# Reviewing a minibinder against a Sorangium DjlA N-terminal domain protein

This site asks a binder to cover exposed aliphatic side chains while accommodating the charged groups among them. Burying nonpolar surface is favorable, but taking water from a neighboring carboxylate is costly unless a polar partner replaces it. The target is a co-chaperone DjlA N-terminal domain-containing protein from Sorangium. All structures and binding effects described here are computed rather than measured.

Target sequence: MTDETQLSFPHLEISKLEAMVEIMFLAAYADGSVNEAERDELAGHVAAMSVGRIGADVVETLIAIIERSVREEGRRGRFAALRARLPDVRMREAAIELAVRLVAADGVIHESEHALLVEAAEALEVPIAFKGRVAPGSAR

Starting binder, 75 residues: MSLAERLFLRLLSIIERLRAGDEEARRELVDFYRAVWKAKKGDPAARYLVQRAYEEMEKVYGPEVAERLFARIRQ

Structure prediction before any mutation:
Amino acid sequence: MTDETQLSFPHLEISKLEAMVEIMFLAAYADGSVNEAERDELAGHVAAMSVGRIGADVVETLIAIIERSVREEGRRGRFAALRARLPDVRMREAAIELAVRLVAADGVIHESEHALLVEAAEALEVPIAFKGRVAPGSAR
Amino acid sequence: MSLAERLFLRLLSIIERLRAGDEEARRELVDFYRAVWKAKKGDPAARYLVQRAYEEMEKVYGPEVAERLFARIRQ
Repeated sequence: MTDETQLSFPHLEISKLEAMVEIMFLAAYADGSVNEAERDELAGHVAAMSVGRIGADVVETLIAIIERSVREEGRRGRFAALRARLPDVRMREAAIELAVRLVAADGVIHESEHALLVEAAEALEVPIAFKGRVAPGSAR
Repeated sequence: MSLAERLFLRLLSIIERLRAGDEEARRELVDFYRAVWKAKKGDPAARYLVQRAYEEMEKVYGPEVAERLFARIRQ
């Protein structure tokens, strides 16, 4: 059994929860690899961390808006905007940890997922503290 | 583009102009809230938009003003 601290934010303002969702999305998914199962998985994690304040229908809307923003501004531009929207490093750390939990549900981080997490952590000026290794034979 | 996506983008546009000091945006935010509130009928997307609009009004004008404006709409 994994012993994980529950990360939930019942009092965080909605605009900051939205920024955390975008971090989770960008850190967990490359541009060309989002499917319905991944969207459902993200929605579950978002509902838990927001204590139900951001439900599955809202997540679908947020994903569409995020995808548009990335197309228009690029990933680097979006990370810069997110860094500004979440000036509290503790919130950026929490969003990265939530992204780690999203991609490493079985405790294994794939090589491509690790690269995305590192990119996101560096862009958001968050210490890289996750200990995952690339697992052979778990490639996407 | 879905109705929910169009409404959310509209709200974000209103919020951006409100933060830039556009007086018309204040009226547009109240009108947006009123329209969505009247149509919500348990729709999760509508409830989210109402909450998001309220939060922004509270940030711009403070909790007392926001509550007075939105309480009158909810009557």

On binder helix 1, F8 lies against target E18, T61, L62 and I65, with E5 and L9 making contact alongside. On binder helix 3, Y48 hydrogen-bonds to target E18 and R52 forms a salt bridge with it, while binder E55 and K59 meet the region around target E13. Each candidate is made from the best design so far, called the parent, and compared with it.

## Y48->H

Y48->H yields a binder predicted to grip the target far less firmly than the parent. The tyrosine rests against target I14, E18 and V58 as well as hydrogen-bonding to E18. Histidine can also donate a hydrogen bond, but its smaller ring may supply too little contact in this parent. The candidate cannot be placed reliably on the target, so that explanation is tentative.

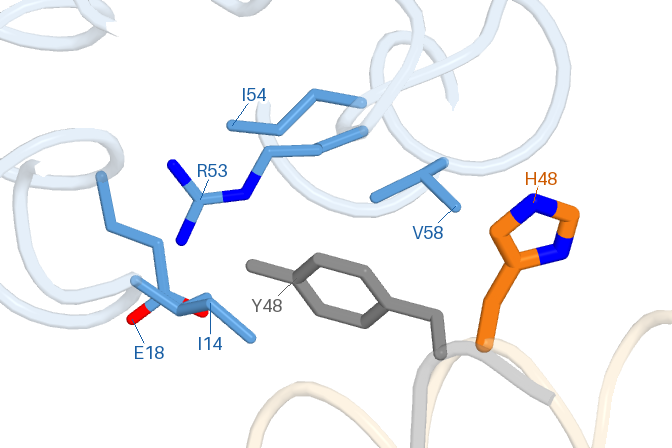
Y48->H laid onto the parent's pose, with the old side chain gray, the new one orange, and target I14, E18, R53, I54 and V58 blue. In every panel, a dashed line is a polar contact in that particular model; only those that persist from model to model count as bonds in the text.

## E55->F

The predicted effect of E55->F is to reduce binding sharply. Binder E55 sits near the like charge of target E13, but it also contacts target I14 and hydrogen-bonds to the backbone of I14 and S15. A phenyl ring removes the repulsion and gives up those bonds. No dependable complex emerges, which suggests that nonpolar bulk is a poor exchange for the carboxylate.

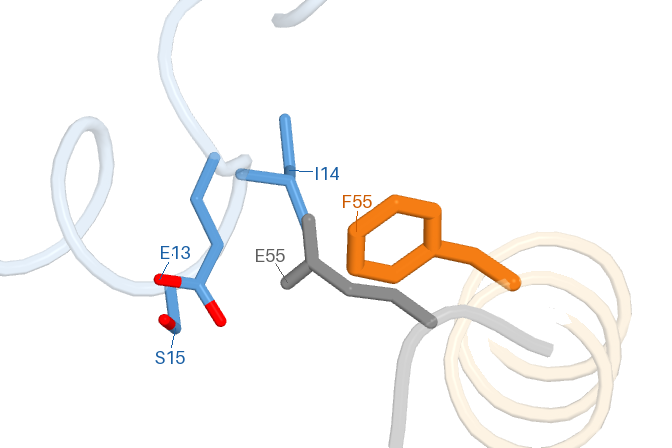
E55->F beside target E13, I14 and S15.

## F8->R

Modelled binding with F8->R worsens greatly. The phenylalanine covers target T61, L62 and I65 and reaches E18. Arginine could in principle pair with E18, but the candidate has no well-defined binding position. A likely cause is the substitution of a flexible, charged chain for a rigid ring over a mostly nonpolar patch.

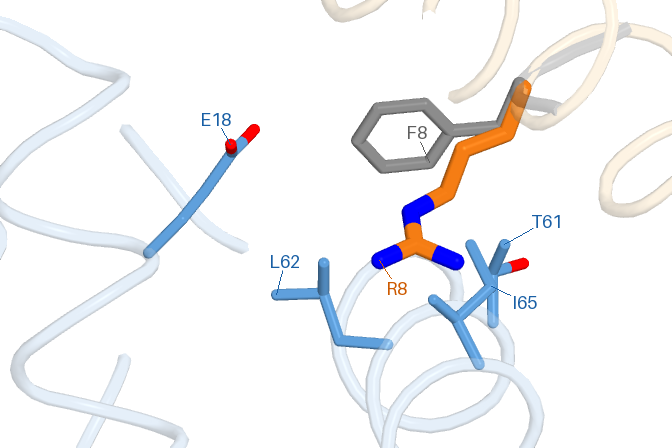
F8->R laid onto the parent's pose, with target E18, T61, L62 and I65.

## E55->D

E55->D gives a binder expected to hold the target about as firmly as the parent. Aspartate is one methylene shorter, loses the backbone hydrogen bonds and only grazes target I14. Those bonds therefore appear dispensable when the acid is kept, perhaps because withdrawing from target E13 offsets their loss. The parent retains E55.

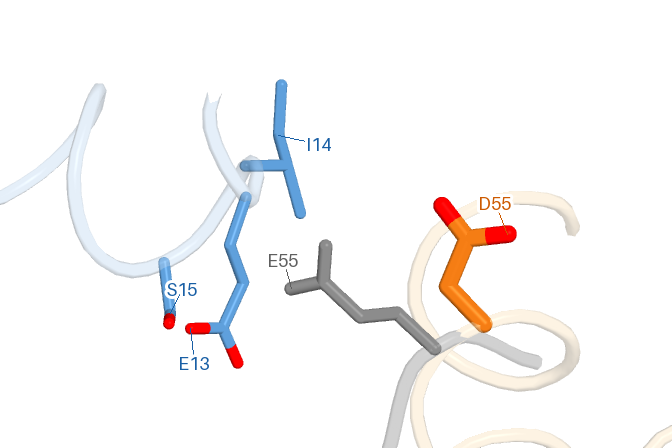
E55->D beside target E13, I14 and S15.

## A4->E

What A4->E does to computed binding is weaken it severely. Binder A4 makes only glancing contact with target T61, and the glutamate candidate cannot be positioned with confidence. So slight a contact does not explain the loss, though a larger, charged group may be hard to accommodate at this edge.

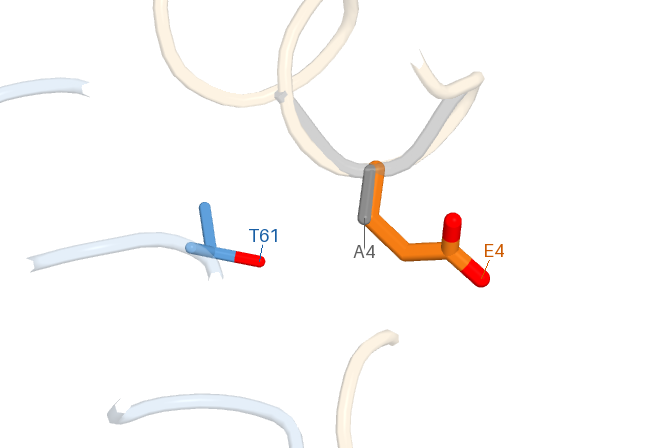
A4->E laid onto the parent's pose, near target T61.

## Y48->D

Binding with Y48->D is predicted to fall steeply. The replacement removes the ring that covers target I14 and V58, along with the hydrogen-bond donor for target E18. No reliable bound arrangement results. Aspartate would bring a second negative charge toward E18, which plausibly compounds the lost packing.

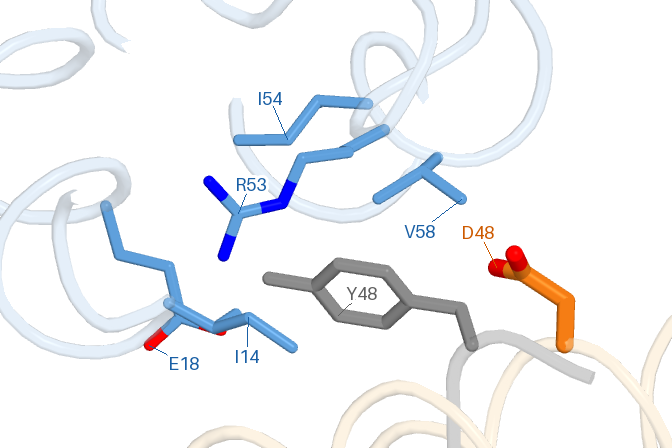
Y48->D laid onto the parent's pose, with target I14, E18, R53, I54 and V58.

## Y48->M

Y48->M produces a binder whose modelled grip is far weaker than the parent's. Methionine is nonpolar enough to suit target I14 and V58, but cannot reproduce the tyrosine's hydrogen bond to target E18. The candidate's placement is uncertain, and the inference is that hydrophobicity alone does not satisfy this position.

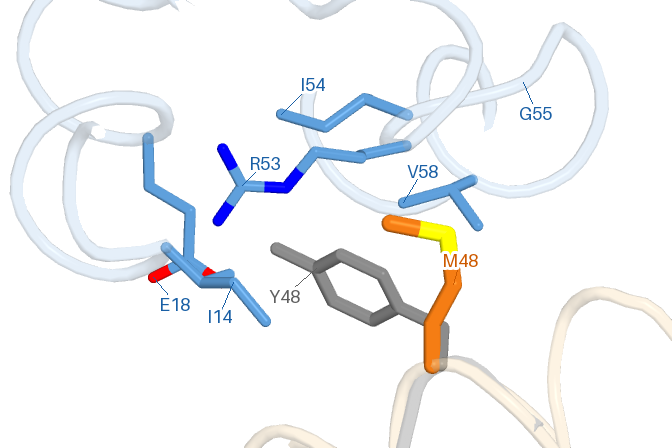
Y48->M laid onto the parent's pose, with target residues including I14, E18, I54 and V58.

## E55->R

The E55->R variant is predicted to cut binding drastically. Arginine would seem to complement target E13, yet no convincing complex forms. It cannot accept hydrogen bonds from the backbone of target I14 and S15 as glutamate does. It also adds positive charge between binder R52 and K59, where an acid may help steady the helix.

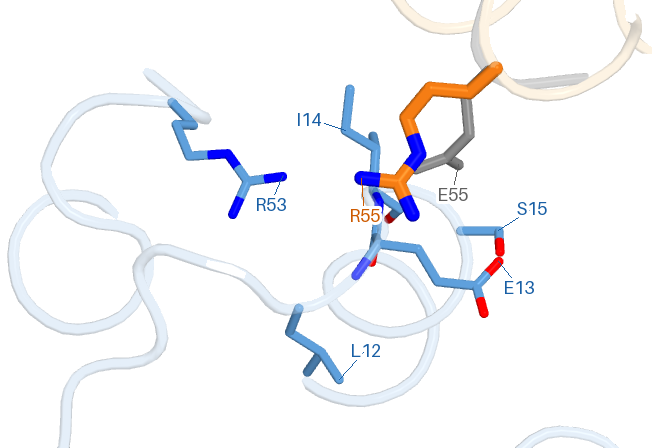
E55->R laid onto the parent's pose, with target L12, E13, I14, S15 and R53.

## E5->K

Computed binding with E5->K becomes much worse. Binder E5 lies against target T61 and A64 without a salt bridge, and the lysine candidate has no trustworthy placement. These contacts leave the size of the loss unexplained. The starting design remains the parent.

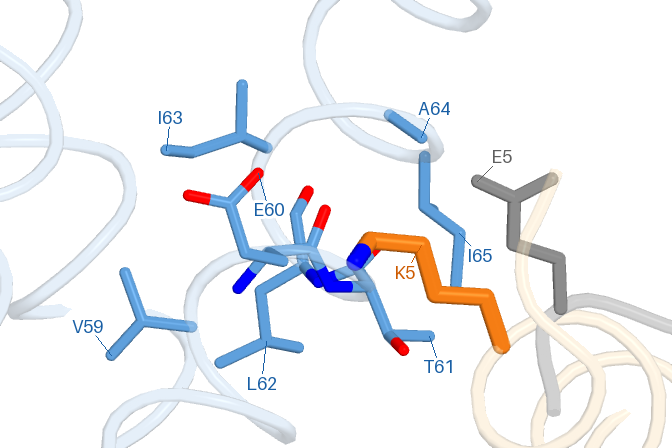
E5->K laid onto the parent's pose, beside the target stretch from V59 to I65.

## Q51->L

Q51->L yields a binder predicted to grip more firmly than the parent. Glutamine and leucine both merely brush target I14, so no new contact accounts for the gain. Leucine favors helices and is easier to remove from water than an amide, and either property could help here. L51 is carried forward.

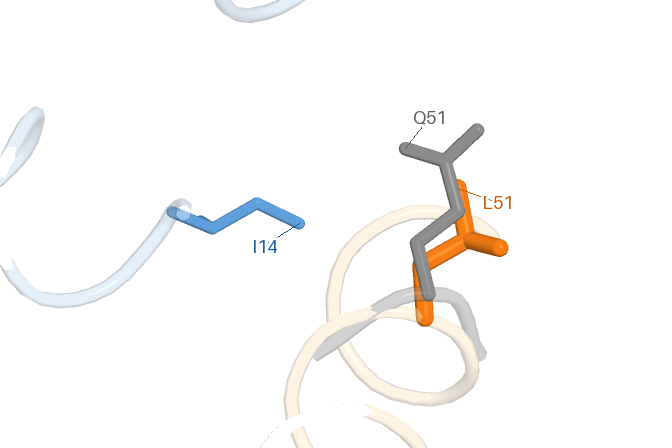
Q51->L beside target I14.

## E55->S

Relative to the new parent, E55->S reduces predicted binding. Serine only skims target E13 and I14, and the glutamate's hydrogen bonds to the target backbone disappear. Aspartate loses those bonds too without a penalty, so the missing negative charge may matter, although the two candidates have different parents.

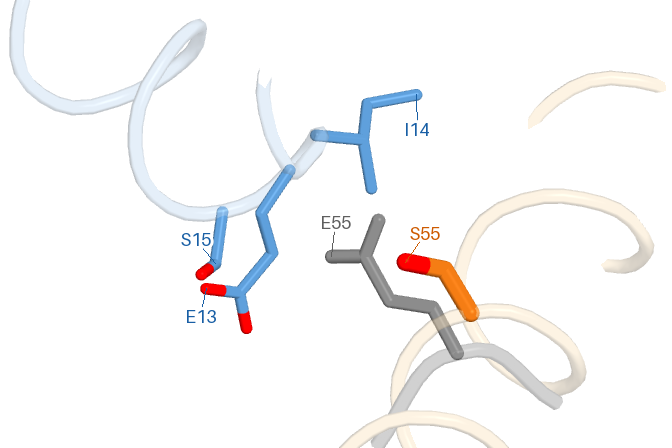
E55->S beside target E13, I14 and S15.

## F32->L

Binding with F32->L is expected to worsen. This position is on binder helix 2, and neither side chain keeps a steady contact with the target. Elsewhere, binder F8 loses contact with target E18, while binder Y48 gains contact with target I54. The smaller side chain may alter the binder's internal packing and shift its contacting helices. F32 stays.

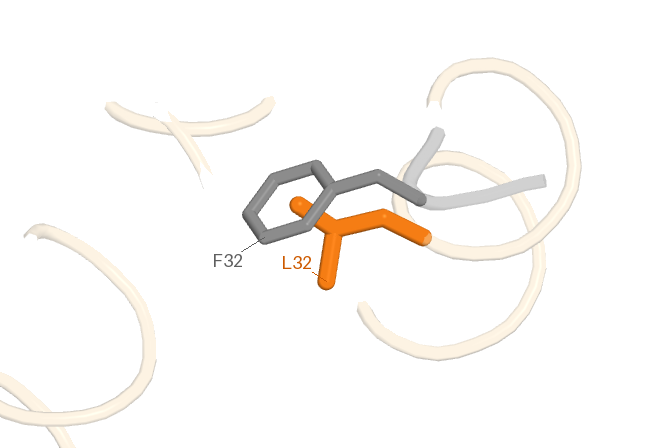
F32->L in the binder, with no target residue close enough to be drawn.

## E55->N

E55->N gives a binder computed to hold the target far less firmly than the parent. Asparagine has neither the charge nor the reach of the glutamate that bonds to target I14 and S15, and the bound arrangement becomes uncertain. The contrast with the similarly sized aspartate again points toward charge. The contacts do not explain why serine suffers less.

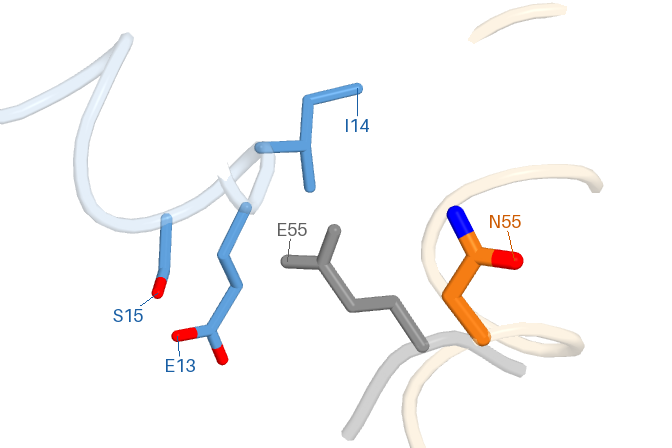
E55->N beside target E13, I14 and S15.

## A45->V

The predicted effect of A45->V is to improve binding greatly. Alanine at this position on binder helix 3 has no persistent target contact, whereas valine settles against target D57 and V58. Its two additional methyl groups probably fill a gap and extend the nonpolar contact next to binder Y48, without bringing a charge near D57. The parent now carries V45 and L51.

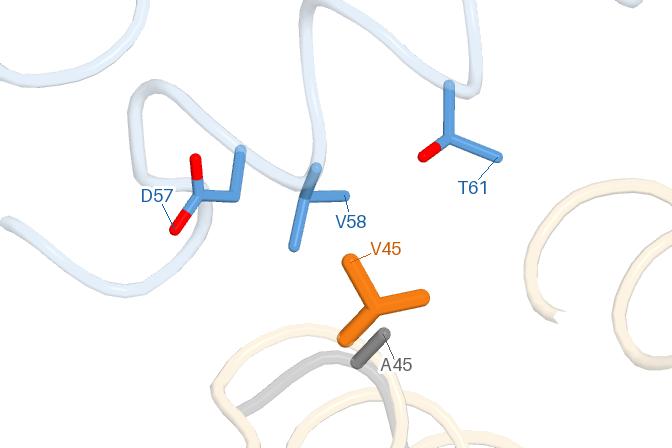
A45->V with target D57, V58 and T61.

## L12->D

Modelled binding with L12->D deteriorates sharply. Binder L12 lightly touches target E18 and I65, and aspartate puts a like charge close to E18. Binder M1, E5 and F8 gain contacts with target R68, I65 and V58, respectively, while binder L9 loses target I65. Binder E55 moves away from the charge of target E13 and loses its backbone hydrogen bond to target S15. Repulsion at E18 plausibly drives this rearrangement, and the parent keeps L12.

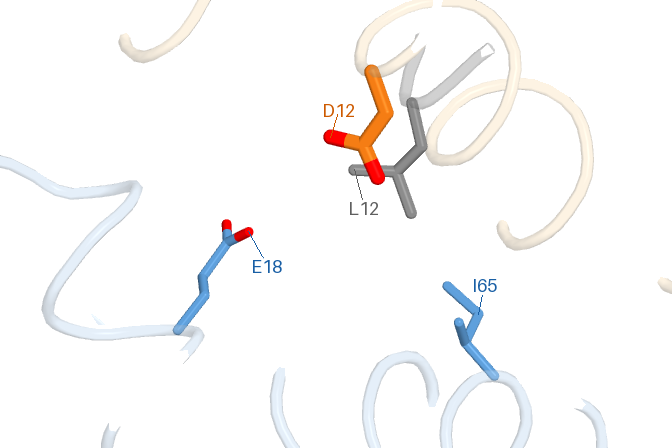
L12->D with target E18 and I65.

## Y48->H alongside V45 and L51

Y48->H yields a binder predicted to grip more firmly than this parent. Histidine keeps the hydrogen bond to target E18 and the contact with V58, gives up the tyrosine's packing against target I14 and E18, and meets target I54. The same replacement is strongly unfavorable in the starting design. Binder V45 may now anchor this part of the helix well enough for a smaller ring to fit, but L51 is also present, and neither can take sole credit for the reversal. H48 is kept.

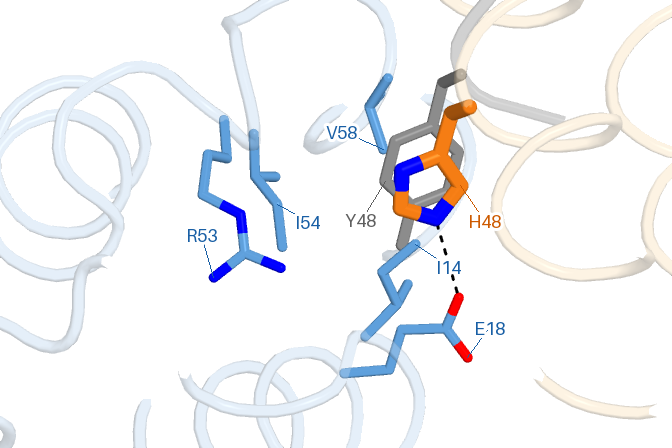
Y48->H with target I14, E18, R53, I54 and V58.

## A45->V, Y48->H and Q51->L together

The best design overall carries these three replacements, all on helix 3. It is predicted to bind far better than the starting design, and its interface is modelled with confidence.

Final binder sequence: MSLAERLFLRLLSIIERLRAGDEEARRELVDFYRAVWKAKKGDPVARHLVLRAYEEMEKVYGPEVAERLFARIRQ

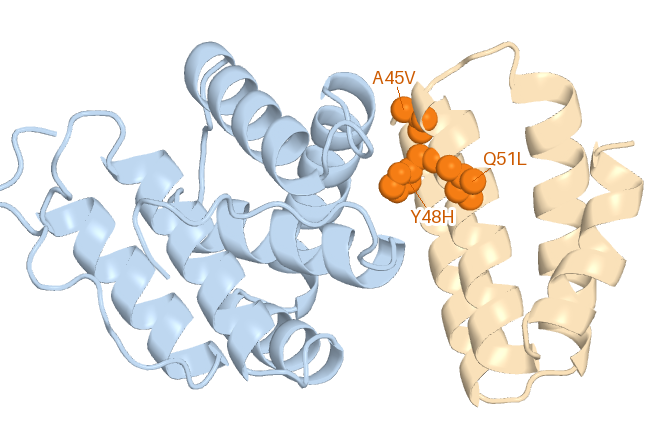
The whole final complex, with the target pale blue, the binder pale orange, and the changed side chains V45, H48 and L51 as orange spheres.

## What this target wants from a binder

On binder helix 1, the predictions favor nonpolar coverage, with aromatic F8 over target T61, L62 and I65, and aliphatic L9 against target I65 and R68. They disfavor arginine at binder position 8, lysine in place of E5, and acids at positions 4 and 12, even though the original residues at those last two make little contact.

On helix 3, they favor a compact hydrophobe, V45, against target D57 and V58, and leucine over glutamine at position 51. Position 48 does best with a ring that can hydrogen-bond to target E18: tyrosine in the starting context, histidine once V45 and L51 are present. Binder R52 and K59 form salt bridges with target E18 and E13, respectively, though neither is varied and R52 also lies near the like charge of target R85.

Between those two basic residues, the predictions favor an acid at binder position 55 despite the nearby target E13, with glutamate able to reach the backbone of target I14 and S15. They argue against neutral or positive replacements there, against aspartate or methionine at position 48, and against trading F32 for leucine behind the interface.